# Shaping a nanobody against Phage PVL protein

The chosen site on Phage PVL protein poses a problem of mixed chemistry. Its strands and neighbouring helix present aromatic and aliphatic side chains among hydroxyls, amides and backbone groups. A binder has to cover the greasy parts without leaving buried polar atoms unpaired.

Target sequence: MVKIKTIKKMNLPELIQWGWDNEAIGRFEGDKGSLVLFDANSWVISNKFVCSEEFFEVEFEEEITEDTKIANLVQVYKEDNNTFVSAWTSDTIEEINALTKRNGCSSIAFYMLNDDLSMTLIWRNGEIVG

Starting nanobody (VHH): QVKLQESGGGLVQPGGSLRLSCASSVPLSSFNQLGWYRQAPGKQRELVAGIILGGVPIYADSVKGRFTISRDDAKNTVFLQMNSLTTEDTAVYYCNALLIVDGRFYHYWGQGTQVTVSS

Folding the sequences together gives this model.
């Protein structure tokens, strides 16, 4: 199953709950300079007082669906006997497929364009790959 | 009226090079996609190279490392530099631009330019 990295912003209570639920270990830096540490025993400490307006970024991996907004999609589609390639930014496969169908075309494949310009197949012939 | 005009095709020996040009009657920034396609006799038209997301090049596996797509916005021109040509590269090469307006796909094609690679 193809997954993407997602970043969520959490305040301190959300970070602590997430960290304990996930047995996190390590340091998390907030946008106001706080460092929150989870140790191997799930104890938590901060280097300073943390205000309610400070946020911490936590990285997840999530499974891709047709409704997932993806920063850069490469589409292969067909019109009659012609195969075309197009690209889309900040769109979902579902939205692009709806638009493609309205144009009398059909999608064959979607790829996610990675930061290194490699492409990962994520959808083929109606189904998410994997 | 969008018009695309290819030039630069011709006869070349294997191992040789050609540079194709596609002049556009409108600014290249008007288009959602730009690309080069080719069609050999008896075969379907296939993508050779494209420019996606306003600047990211993509290439068919058969031409990676040998062909380079580029654009010159000041001249409204898309280029395809073709190196290390083989007889399998013999085809009519077409410039294509995609314009999406109000959810409708408009493809604009040039007339094509013949590339022939033979001894």
């Amino acid at each position: 199953m193809v997954k993407i990295k997602t970043i969520k912003k959490m305040n301190l209570p959300e970070l602590i709950q997430w960290g304990w639920d996930n047995e996190a270990i390590g340091r998390f830096e907030g946008d106001k300079g706080s460092l929150v540490l989870f140790d191997a025993n799930s104890w938590v400490i901060s280097n300073k007082f943390v205000c309610s307006e400070e946020f911490f970024e936590v990285e997840f991996e999530e499974e891709i669906t047709e409704d997932t907004k993806i920063a850069n999609l490469v589409q292969v589609y067909k019109e009659d006997n012609n195969t075309f390639v197009s690209a889309w930014t900040s769109d979902t496969i579902e939205e692009i497929n709806a638009l493609t169908k309205r144009n009398g075309c059909s999608s064959i494949a979607f790829y996610m364009l990675n930061d290194d310009l490699s492409m990962t197949l994520i959808w083929r012939n109606g189904e998410i790959v994997g | 009226q969008v018009k695309l005009q290819e030039s630069g095709g011709g006869l070349v020996q294997p191992g040789g090079s050609l540079r194709l040009s596609c002049a556009s009657s409108v600014p290249l920034s008007s288009f959602n996609q730009l690309g080069w396609y080719r069609q050999a006799p008896g075969k379907q038209r296939e993508l050779v190279a494209g420019i996606i997301l306003g600047g990211v090049p993509i290439y068919a596996d058969s031409v990676k490392g040998r062909f380079t797509i580029s654009r010159d916005d000041a001249k409204n021109t898309v280029f395809l530099q073709m190196n290390s040509l083989t007889t399998e590269d013999t085809a009519v090469y077409y410039c294509n631009a995609l314009l999406i307006v109000d959810g409708r796909f408009y493809h604009y094609w040039g007339q094509g330019t013949q590339v022939t690679v033979s001894s």

All structures and effects described here are computed, and none rests on a binding measurement. Residues are numbered sequentially along each chain, with no antibody numbering scheme. Each mutant is compared with the parent sequence, meaning the best design up to that point.

## 1. L53W

In CDR2, binder L53 rests against target N72 and A87. What does a much larger tryptophan do here?

Result: The mutation is predicted to be tolerated, with no real gain, and the parent sequence stays. W53 keeps those neighbours, reaches target L73, V74 and L113, and hydrogen-bonds to T89. Binder Q33 loses its packing on target S86, which may offset the added contact.

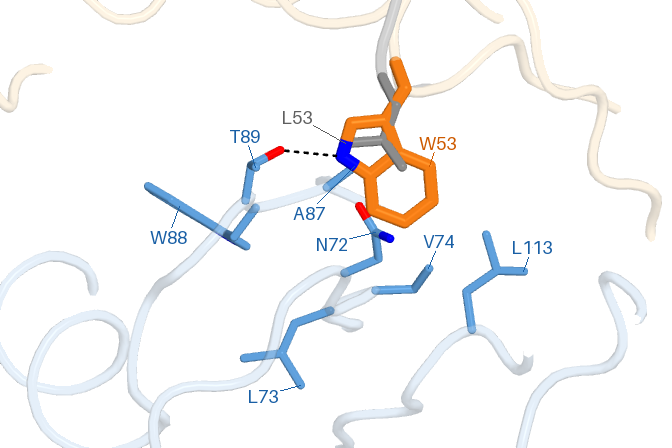
L53W near target N72, V74, A87 and T89, with the old side chain gray, the new one orange and target residues blue. In every panel, a dashed line is a polar contact in that particular model; the text counts only contacts that most of the models share.

## 2. Q33K and I58V

Binder Q33 in CDR1 lies against target S86, and I58 in CDR2 against target V85. What happens when the first gains a positive charge and the second is shortened?

Result: The mutant ranks worse and is set aside. It has no reliably modelled binding position. Lysine may suit the strand poorly, or valine may cover V85 less well, but the pair cannot be separated.

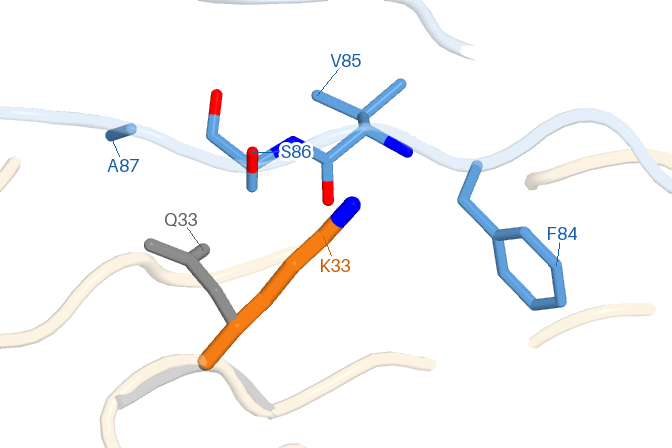
Q33K, overlaid on the parent's pose, beside target F84, V85, S86 and A87.

## 3. L98N

Binder L98 in CDR3 only grazes target Y77 and S86. How does a polar amide compare?

Result: L98N is predicted to strengthen binding and enters the parent sequence. N98 hydrogen-bonds to the backbone of target V85. Binder H107 gains packing on target Y77, while binder Q33 loses its packing on S86. A compact polar group probably suits this stretch of strand better than a loosely fitted leucine.

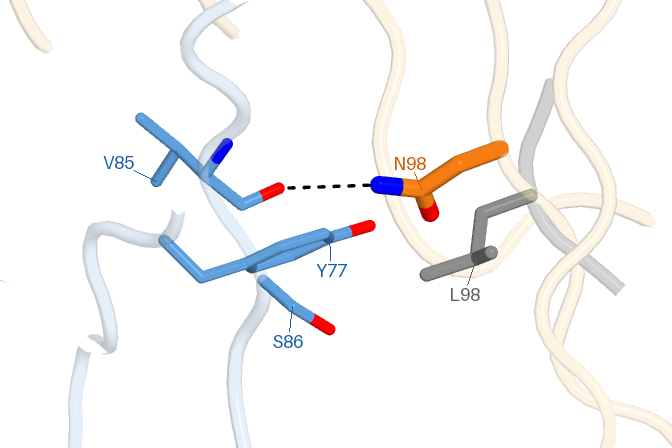
L98N beside target Y77, V85 and S86.

## 4. H107L

Binder H107 in CDR3 hydrogen-bonds to target Y77 and packs against Y77 and F84. How does a purely hydrophobic leucine fare between these rings?

Result: The modelled interaction gets much weaker, and H107 stays. No dependable pose emerges. Leucine lacks both the flat ring and the hydrogen-bonding nitrogens, and either loss could matter.

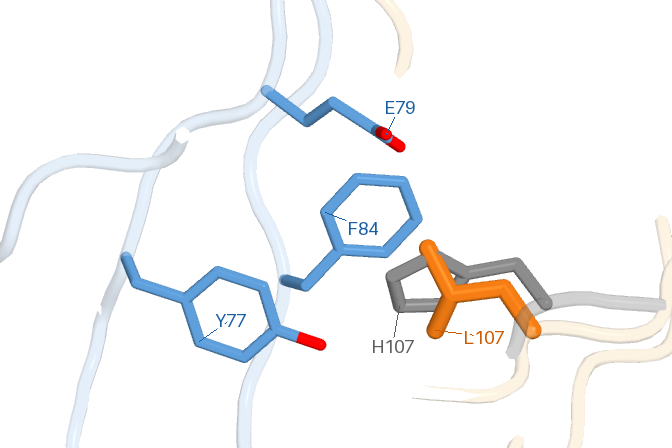
H107L near target Y77, E79 and F84.

## 5. F105W

Binder F105 in CDR3 nestles among target Y77, W88, L99, T100 and N103, and its backbone hydrogen-bonds to N103. What is the effect of a larger ring?

Result: F105W is expected to reduce affinity sharply and is dropped. The mutant cannot be placed on the target with confidence. The pocket between strands and helix may be too tight for an indole.

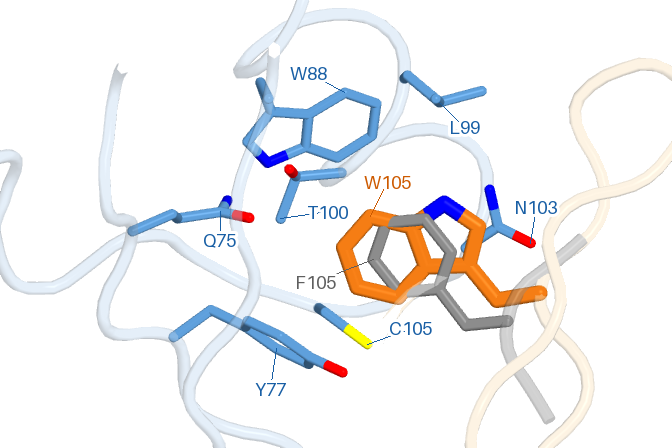
F105W among target Y77, W88, L99, T100 and N103.

## 6. F105T

The same binder phenylalanine spans the gap from target Y77 and W88 to the helix. What follows if it becomes a small, polar threonine?

Result: This mutant ranks far worse, so F105 remains. Its binding position is uncertain. Threonine would probably leave much of the hydrophobic pocket empty.

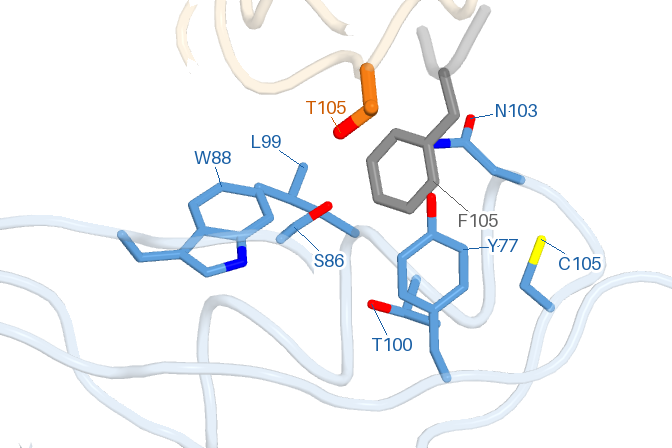
F105T near target Y77, W88, L99 and N103.

## 7. N98R

Binder N98 hydrogen-bonds to the backbone of target V85. How does a long, positively charged arginine compare?

Result: The mutation is predicted to weaken binding, and N98 is kept. R98 gives up the backbone bond but packs against and hydrogen-bonds to target Y77 and S86. Binder Q33 regains S86, while binder H107 loses its packing on Y77. Arginine may crowd the histidine or be costly to bury, despite its new contacts.

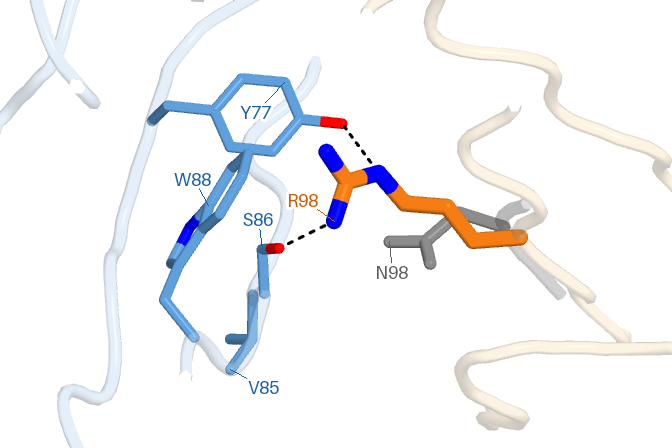
N98R beside target Y77, V85, S86 and W88.

## 8. H107G

Binder H107 lies against target Y77 and F84, with a hydrogen bond to the tyrosine. What happens when its side chain is removed?

Result: H107G is predicted to be highly damaging and is discarded. The modelling finds no trustworthy pose. Together with the leucine mutant, this suggests that the site needs histidine's ring, its polarity or both.

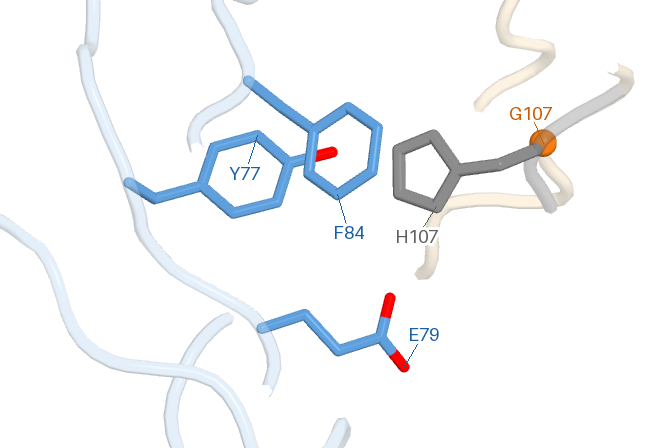
H107G, overlaid on the parent's pose, near target Y77, E79 and F84.

## 9. N98S

The amide of binder N98 reaches the backbone of target V85. What changes with a shorter serine?

Result: The mutant ranks about level with the parent sequence, which is retained. S98 makes no lasting contact with the target, so the backbone bond appears dispensable. Since asparagine and serine do alike while leucine and arginine trail, being small and polar may be what counts.

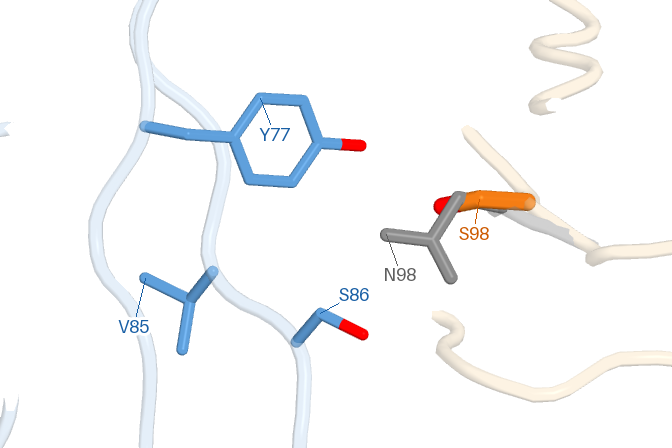
N98S near target Y77, V85 and S86.

## 10. F105H

Binder F105 fills the space lined by target Y77, W88, L99, T100 and N103. How does a smaller, polar ring behave there?

Result: Predicted binding weakens greatly, and phenylalanine stays. No convincing arrangement of the complex is found. Aromatic character alone seems insufficient, perhaps because histidine brings polar nitrogens into a greasy pocket.

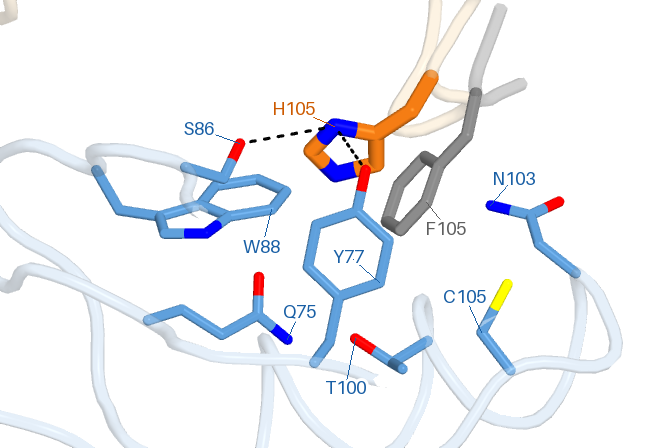
F105H near target Y77, W88, T100 and N103.

## 11. G54E and G55T

Neither of these binder glycines in CDR2 touches the target consistently. What comes of giving both a side chain?

Result: The pair is expected to enhance affinity, and both mutations join the parent sequence. E54 and T55 also make no persistent target contact, so contacts do not explain the gain. A stiffer loop is one possibility, and neither mutation can be credited alone.

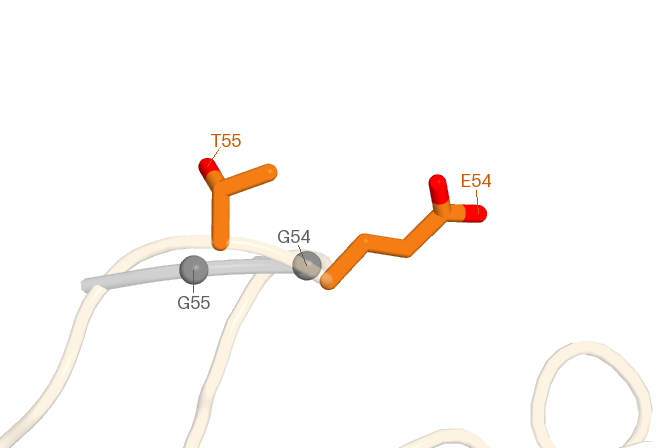
G54E and G55T, with no target residue close enough to be drawn.

## 12. V56A

Binder V56 in CDR2 brushes target L113 and L117. What does trimming it to alanine do?

Result: The modelled interaction gets weaker, so V56 is kept. A56 still grazes both leucines, but binder I52 loses its packing on target A87 and binder L53 picks up target L113. Valine may help position the loop around it.

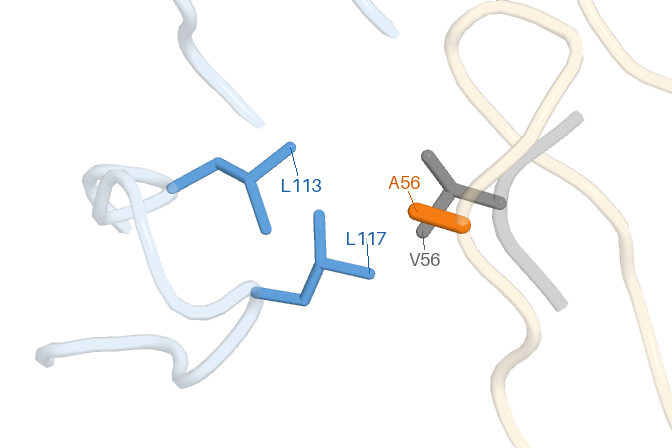
V56A beside target L113 and L117.

## 13. I58W and F105I

Binder I58 rests on target V85, while binder F105 sits among target Y77, W88 and the helix. What if one grows into an aromatic residue and the other becomes aliphatic?

Result: The double mutant ranks far worse and is not carried forward. W58 keeps V85 and adds target M119, and binder Y37 gains packing on target F84. I105 holds L99 and N103, including the backbone bond, but loses Y77, W88 and T100. Binder H107 also loses its packing on Y77. An underfilled pocket would fit the other mutants at 105, though I58W may contribute.

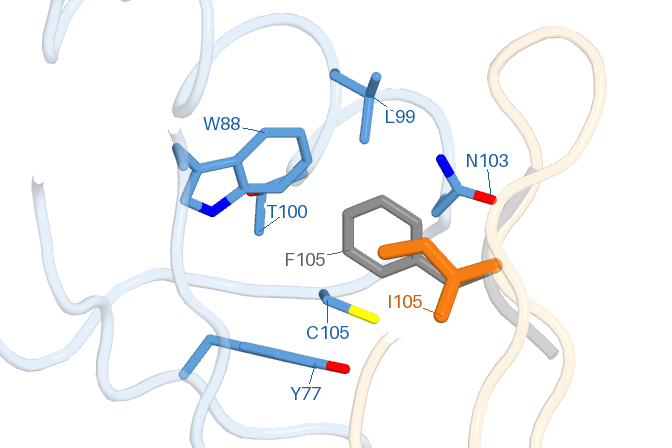
F105I near target Y77, W88, L99, T100 and N103.

## 14. Q33R

In the current parent sequence, binder Q33 makes only glancing contact with target V85. How does arginine fare here?

Result: A large loss of affinity is predicted, and the mutation is rejected. The mutant has no well-defined pose. Together with the earlier lysine-containing mutant, it suggests that long, positive side chains fit poorly here.

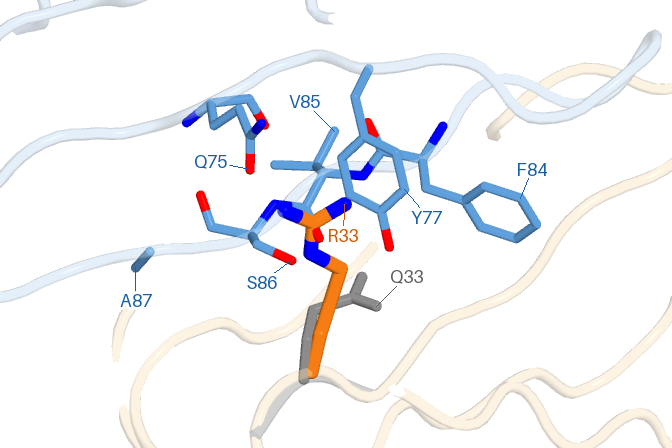
Q33R, overlaid on the parent's pose, near target Y77, V85, S86 and A87.

## 15. Q33E

Binder Q33 still only skims target V85. What does a glutamate, similar in shape but negatively charged, do?

Result: Q33E is predicted to be advantageous and is adopted. E33 packs against target S86 and hydrogen-bonds to it and to the backbone of A87. Binder R45 also gains a hydrogen bond to target N82. The carboxylate likely suits the strand's hydroxyl and backbone NH donors, which lysine and arginine side chains cannot accept bonds from.

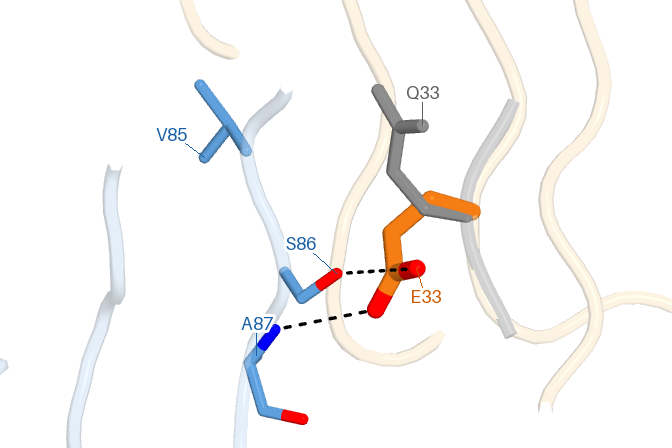
Q33E beside target V85, S86 and A87.

## The best design

The best design carries Q33E, G54E, G55T and L98N. It ranks far better than the starting nanobody, and its interface is predicted with confidence.

Final sequence: QVKLQESGGGLVQPGGSLRLSCASSVPLSSFNELGWYRQAPGKQRELVAGIILETVPIYADSVKGRFTISRDDAKNTVFLQMNSLTTEDTAVYYCNANLIVDGRFYHYWGQGTQVTVSS

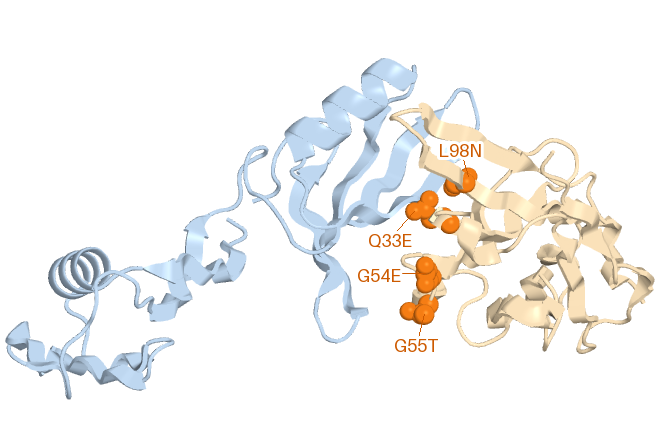
The whole final complex, with the target pale blue, the binder pale orange and side chains that differ from the start as orange spheres.

## What this target wants from a binder

The predictions favor a CDR3 with phenylalanine at 105, in the pocket formed by target Y77, W88 and the helix. They also favor histidine at 107, which in the final model packs against target Y77 and F84 and hydrogen-bonds to Y77 and E79. Along the target strand from V85 to A87, they prefer glutamate at binder position 33 and a small polar residue at 98.

Hydrophobic cover completes the modelled interface, though most of it is not probed individually. Binder Y37 and W109 lie on target F84, L47 and I58 on V85, I52 on V74 and A87, and I100 on W88. In CDR2, valine is favored over alanine at 56, leucine or tryptophan serves at 53, and E54 with T55 is preferred to the glycine pair.

The predictions argue against larger, smaller or more polar replacements at 105, leucine or glycine at 107, and arginine at 33 or 98. Added contacts alone do not make a design rank better.